Target, the Holliday junction nuclease RuvC from Microbacterium: MTVVLGVDPSLTTSGCALVKFGGAADAWGPTWETWRGLGVKPDVESTATSFRRMRLMLTEILAFVPPRLDLSVVEGPSMGSKHAALADERAGLRWLLVSQLIARGPVVVVSPNTRQALSGVGPIPRGTTPRKRKQMVTEAVRAMLPDVRVPDDNVADAVAMAAAGGYALGLDLPYGAKQISAHSNVAWPVIER

Starting design, a 63-residue minibinder: MLREVPLKDMSREERQRIIHEVLASVFFKDDFEAALEKIAAEGIKGVRLTPEDVEFVRRLIRI

Predicted complex (target, then binder):
Amino acid sequence: MTVVLGVDPSLTTSGCALVKFGGAADAWGPTWETWRGLGVKPDVESTATSFRRMRLMLTEILAFVPPRLDLSVVEGPSMGSKHAALADERAGLRWLLVSQLIARGPVVVVSPNTRQALSGVGPIPRGTTPRKRKQMVTEAVRAMLPDVRVPDDNVADAVAMAAAGGYALGLDLPYGAKQISAHSNVAWPVIER
Amino acid sequence: MLREVPLKDMSREERQRIIHEVLASVFFKDDFEAALEKIAAEGIKGVRLTPEDVEFVRRLIRI
Repeated sequence: MTVVLGVDPSLTTSGCALVKFGGAADAWGPTWETWRGLGVKPDVESTATSFRRMRLMLTEILAFVPPRLDLSVVEGPSMGSKHAALADERAGLRWLLVSQLIARGPVVVVSPNTRQALSGVGPIPRGTTPRKRKQMVTEAVRAMLPDVRVPDDNVADAVAMAAAGGYALGLDLPYGAKQISAHSNVAWPVIER
Repeated sequence: MLREVPLKDMSREERQRIIHEVLASVFFKDDFEAALEKIAAEGIKGVRLTPEDVEFVRRLIRI
């Protein structure tokens, strides 16, 4: 049984996806679980309440993560943009999450651009709004994995990452040439069993 | 009367909702352990957590 996690950590809504495959019951195919971490904006903003916000999100993500994983795939920061306050807290949350996941198995961090390519979305026209782009990505993930519950773009991103980690470990996916190219550019760890 | 149902026996959506309500209630209190003990004694959203699920949540809040 191979177990792969995908996570898009966020202070507001984190997408999470877990896939299990390659067990004795291969006739049933892979099994998927998806969930969202729901954030709480504190009434009073302080260093303490910002940290408690991060801890709440961390525990919501981890609530359904098993103690052992073959691989975790986590979305990393965008290279070209920052929001100073949110960027710092988001990085803090990501490193808190990585500290917990690395104890459970190998962890790979992928850029948002790599995650988008792995989703299977086609060419995105210039001038496409962020909202429309997210819709296109969500639709691409749903098309790739129609039996997986993908209620929004946060979960779509997580499913794309869990699928990519699964593919590295032998999960059968209908990847096209662009997804295969993006996948080959990620430094997947050597998994010893 | 409160319903005592293991988290694993709830639907995915109800389980996720209950976990969120517990964590949101606990993490903004001064004393996380006392807040969890109060929830264990009084229940939350019409549900009483089993002793096993209280310990599961206790491990989460100690991360």

The site centred on a target helix bearing R52, R55, L56, T59, E60 and A63, flanked by W35 and L38 on a strand and V40 and F64 in loops. The binder's first helix lay across it, presenting Q16, H20, L23, F27 and F28, while binder L60, I61 and I63 added contacts from the C-terminal end. All structures and binding effects came from evaluating computer-modelled interfaces, and none was measured. Each trial was compared with the reference, the best design up to that point.

## Trial 1

S11->P left predicted binding essentially unchanged and was not kept. Neither serine nor proline made steady contact with the target from this binder loop.

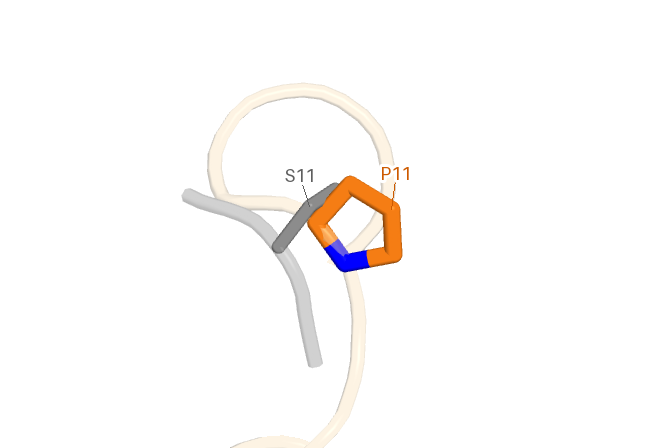
S11->P, with no target residue near enough to draw; close-ups show old side chains in gray, new ones in orange and target residues in blue. The close-ups each come from a single predicted structure, whose polar contacts are dashed; some don't hold up in repeat predictions, and the text doesn't count them.

## Trial 2

Q16->M gave a predicted gain and became the reference. In the first helix, glutamine had rested against target W35 and F64, whereas methionine lay against E60 and F64. A flexible, nonpolar chain probably suited this partly aromatic surface better than an amide. Binder R12, H20 and L23 also picked up target W35, G39 and L56, respectively, although binder F56 left target A63.

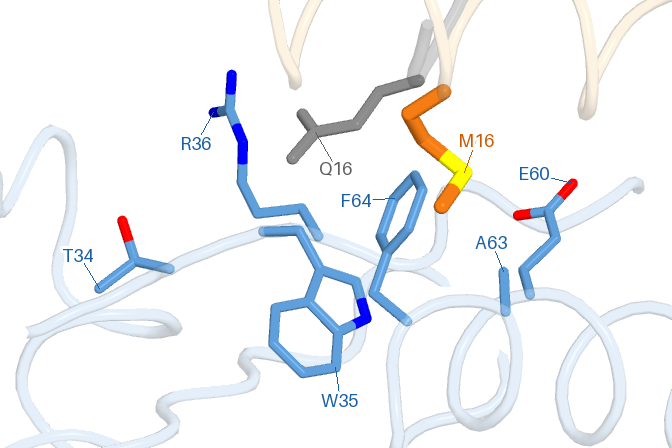
Q16->M beside target W35, E60 and F64.

## Trial 3

A24->D caused a large predicted loss and was discarded. The first-helix alanine had only grazed target V40 and L56, and the variant could not be placed with confidence. A short, negatively charged side chain may have been costly beside these nonpolar residues and near target E60.

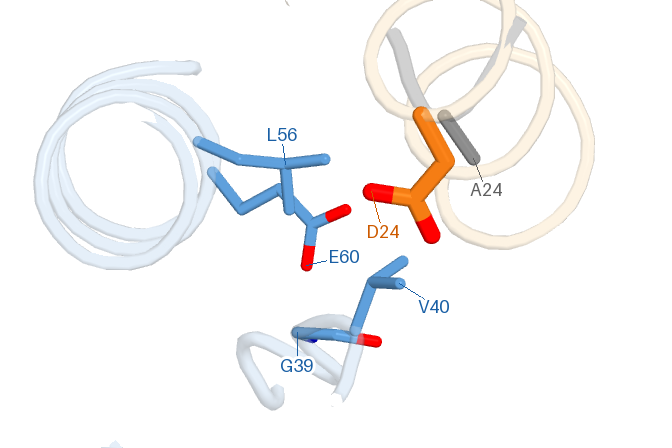
A24->D laid onto the earlier design's pose, near target V40, L56 and E60.

## Trial 4

A large predicted loss followed A24->M, which was also dropped. No reliable binding mode emerged. Methionine might have been expected to suit target V40 and L56, and the contacts did not explain its result.

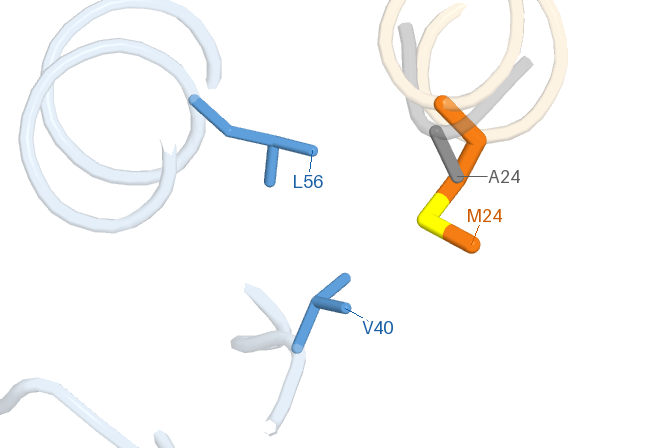
A24->M with target V40 and L56.

## Trial 5

M16->H + F27->W produced a large predicted loss, so the reference stood. Binder M16 had contacted target E60 and F64, while F27, farther along the same helix, had covered R55, L56 and T59. The variant's placement was uncertain. Either a rigid, polar ring at 16 or a bulkier one at 27 could have disturbed the fit.

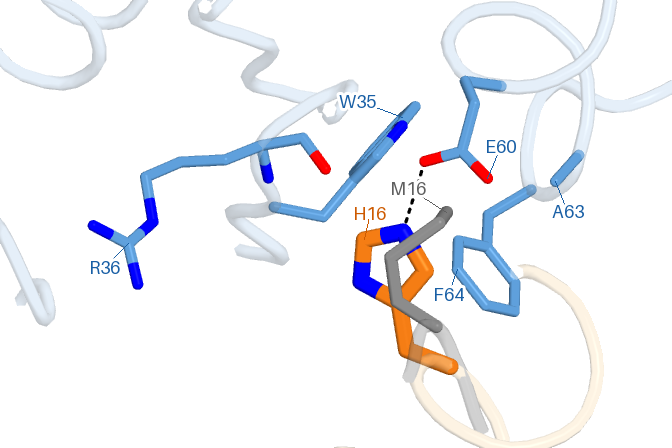
M16->H near target W35, E60 and F64.

## Trial 6

H20->K + F27->Q was rejected after a large predicted loss. Binder H20 had lain against target L38, G39 and E60 and hydrogen-bonded to E60. Lysine could in principle pair with that glutamate, but no dependable complex was obtained. The swaps removed both the histidine ring and the aromatic cover over target R55, L56 and T59, and their effects could not be separated.

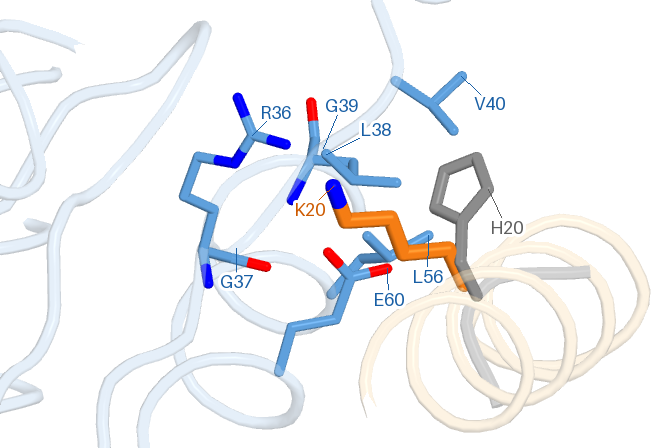
H20->K laid onto the earlier design's pose, near target L38, G39 and E60.

## Trial 7

With A24->K came a predicted gain and a new reference. Lysine packed against target V40, which alanine had scarcely reached, and binder L23 regained contact with target E60. Reach alone seemed insufficient as an explanation, given the loss with methionine. Lysine may have combined a useful hydrocarbon stem with a charged tip comfortable in water, although it formed no salt bridge to the target.

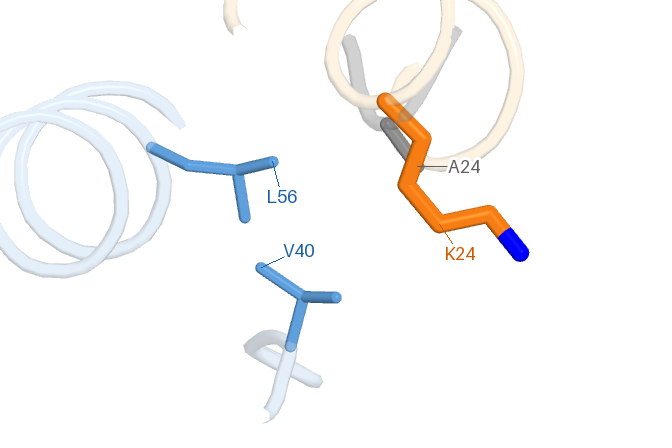
A24->K with target V40 and L56.

## Trial 8

F28->K led to a large predicted loss and was not retained. At the end of the first helix, phenylalanine had nestled among target V40, P42, T49 and R52. With lysine, the binder had no well-defined position. The swap probably sacrificed a broad nonpolar face while bringing positive charge close to target R52 and R53.

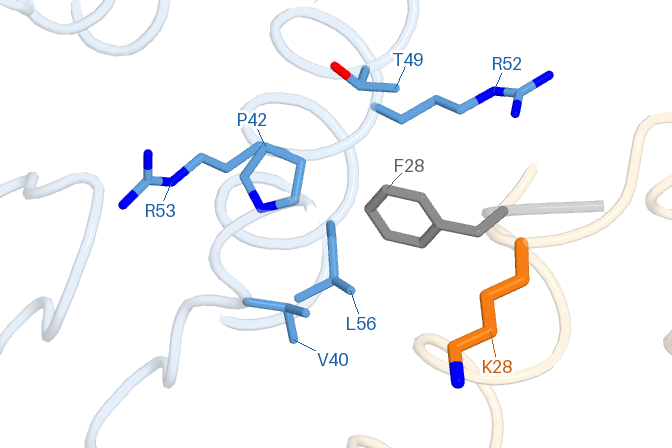
F28->K among target V40, P42, T49, R52 and R53.

## Trial 9

For L60->V + I63->M, the outcome was a large predicted loss, and neither swap was kept. Binder L60, in the third helix, had touched target T59 and A63. The terminal binder I63 had packed against target L62 and Q100, with a backbone hydrogen bond to R55. The variant could not be positioned reliably. Both replacements were nonpolar, suggesting that length or shape mattered at one or both positions.

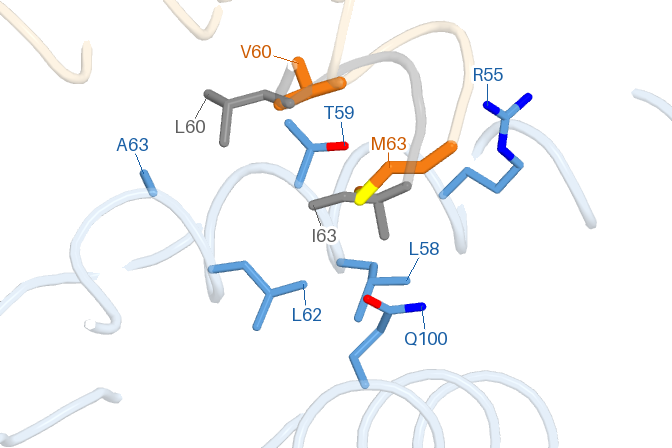
L60->V + I63->M near target T59, L62, A63 and Q100.

## Trial 10

M16->N + I63->D brought a large predicted loss and was set aside. Binder M16 had by then spanned target L38, E60 and F64. Asparagine retained only F64 of these and hydrogen-bonded to the backbone of target R36. Aspartate left target L62 and only brushed R55 and Q100. New hydrogen bonds, including ones from binder H20 and F28 to the target, apparently did not offset the reduced packing, though neither swap could be blamed alone.

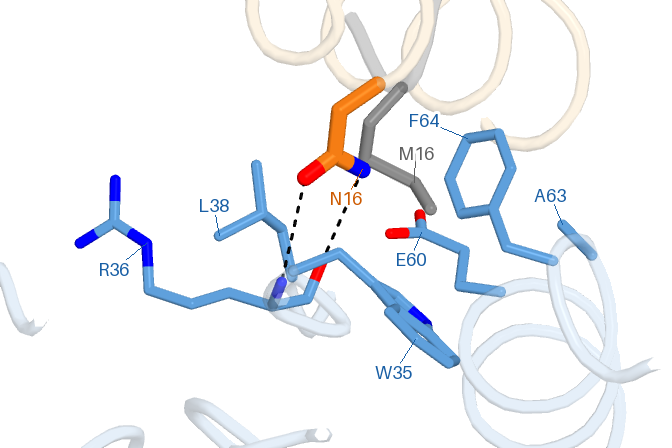
M16->N near target R36, L38, E60 and F64.

## Trial 11

M16->Y resulted in a large predicted loss, leaving methionine in place. Tyrosine lay against target W35 and F64 and hydrogen-bonded to E33 and the T34 backbone, but gave up L38 and E60. Binder R12 also lost target W35 and F64, while binder R15 gained a salt bridge to target E33. The rigid ring may have fitted less well than methionine, despite the added polar interactions.

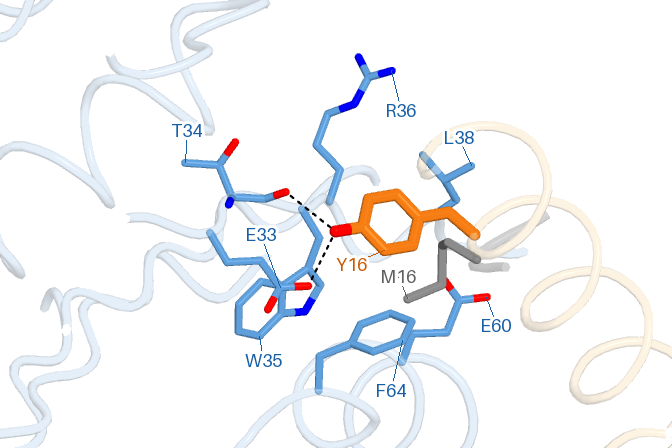
M16->Y with target E33, T34, W35, L38, E60 and F64.

## Trial 12

R12->P + K29->S yielded a predicted gain, and both swaps entered the reference. Binder R12 had formed a salt bridge with target E33 and lain against W35 and F64; proline instead contacted target R149. At binder loop position 29, both residues barely reached target R52. Binder M16 added target W35 and K24 added target L56, while the L23 contact with target E60 and the I63 hydrogen bond to target R55 disappeared. Proline may have steadied the start of the helix, or serine may have eased repulsion from target R52, but neither was tested alone.

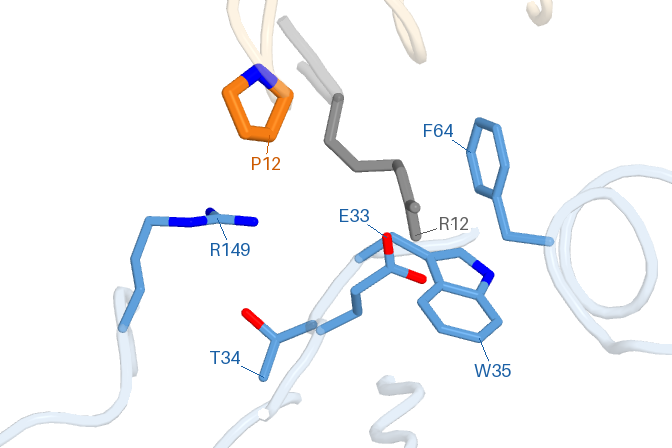
R12->P with target E33, W35, F64 and R149.

## Trial 13

The isomeric swap L23->I showed a predicted loss and was dropped. Both residues contacted target L56 and T59, but binder M16 lost target W35, L38 and F64, even as binder R15 gained a salt bridge to target E33. Isoleucine branches closer to the backbone and may have shifted the first helix, loosening the packing two turns away.

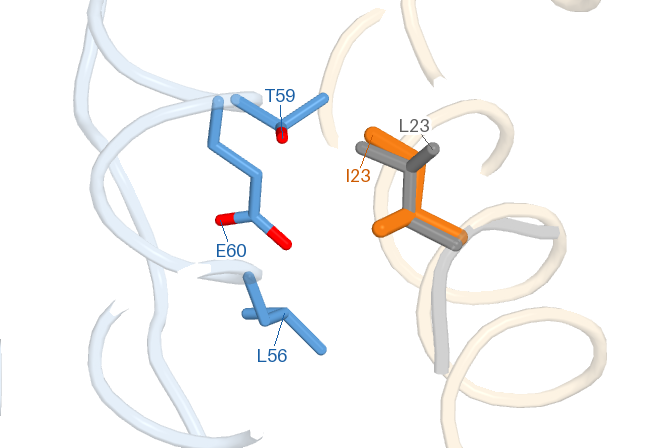
L23->I beside target L56, T59 and E60.

## Trial 14

Predicted binding held about level with R62->H, and the reference stayed. Both side chains only skimmed target R55 from the binder's third helix, consistent with a peripheral position.

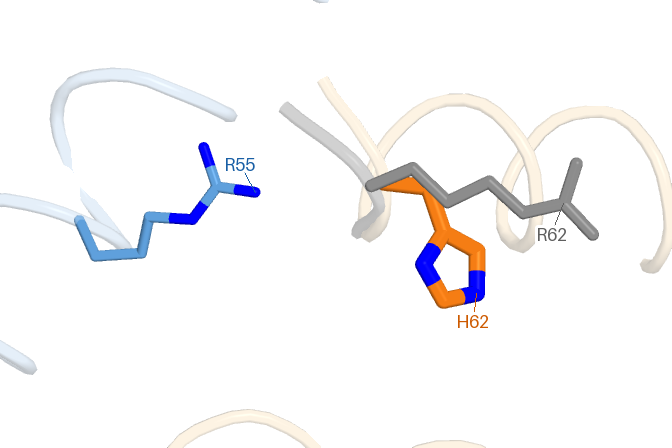
R62->H beside target R55.

## Trial 15

M16->Y + I61->F incurred a large predicted loss and was discarded. Tyrosine again hydrogen-bonded to target E33 and contacted W35 and F64 while losing L38 and E60. In the third helix, F61 hardly met target R55, to which I61 had made a backbone hydrogen bond. Binder P12 and K24 also lost target R149 and L56, respectively. Tyrosine alone had been harmful in an earlier reference and might have accounted for the result, leaving the effect of F61 unresolved.

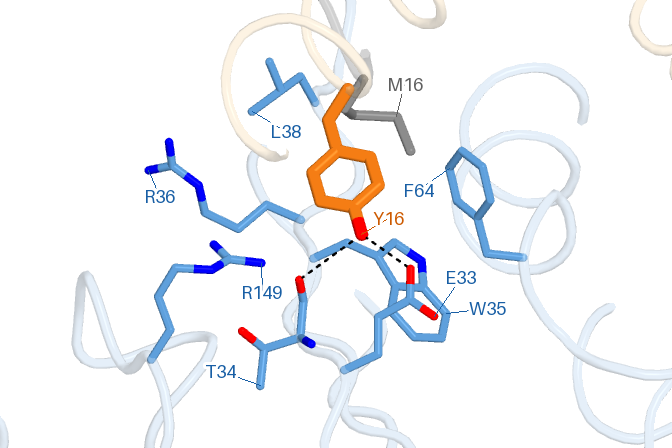
M16->Y near target E33, W35, L38 and F64.

## Trial 16

I19->N + F28->Y gave a large predicted loss and was not adopted. In the first helix, I19 had contacted target F64, and F28 had met V40, P42 and R52. No convincing arrangement was found for the variant. Each swap put a polar group into a packed contact, and either could have been responsible.

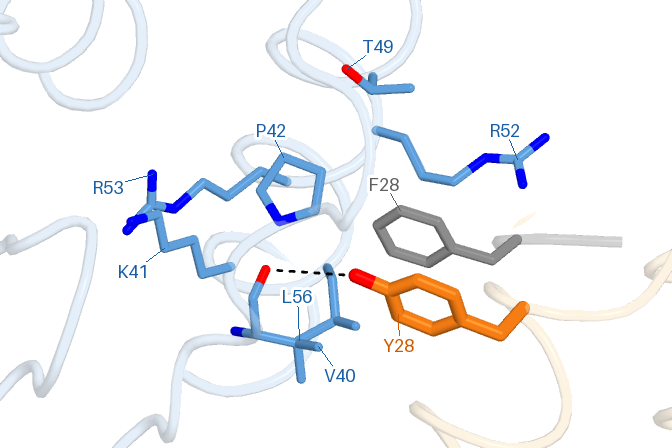
F28->Y among target V40, P42 and R52.

## Final design

The best design came from trial 12 and carried R12->P + Q16->M + A24->K + K29->S. It showed a large predicted gain over the start, with a confidently modelled interface.

Final sequence: MLREVPLKDMSPEERMRIIHEVLKSVFFSDDFEAALEKIAAEGIKGVRLTPEDVEFVRRLIRI

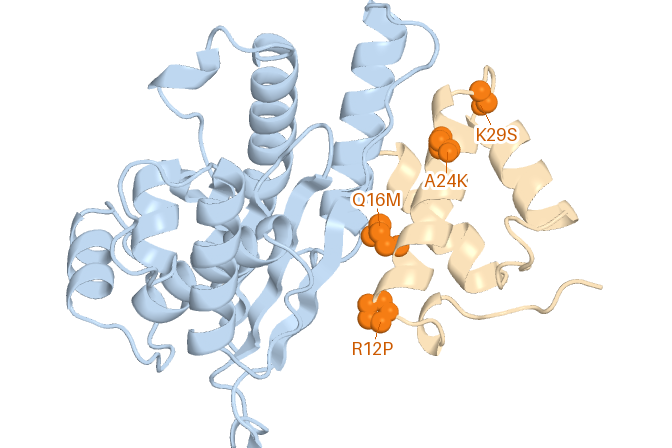
The final complex, with the target in pale blue, the binder in pale orange and side chains differing from the start as orange spheres.

## What the predictions favored

The predictions favored close, largely nonpolar packing along the binder's first helix. Single swaps supported flexible methionine at 16 against target W35, L38, E60 and F64, leucine at 23 against L56 and T59, lysine at 24 over V40 and L56, and phenylalanine at 28 among V40, P42 and R52.

Binder I19 on target F64, H20 hydrogen-bonded to target E60, and F27 over target R55, L56 and T59 also carried the interface. At the C-terminal end, aliphatic L60 and I63 covered target T59, L62, A63 and Q100, and the I61 backbone bonded to target R55. These residues were changed only in pairs, so the case for keeping each was weaker. Binder P12 and S29 were likewise supported only together.

The predictions disfavored tyrosine at binder position 16, isoleucine at 23, aspartate or methionine at 24, and lysine at 28. More generally, they argued against trading well-fitted packing for extra hydrogen bonds.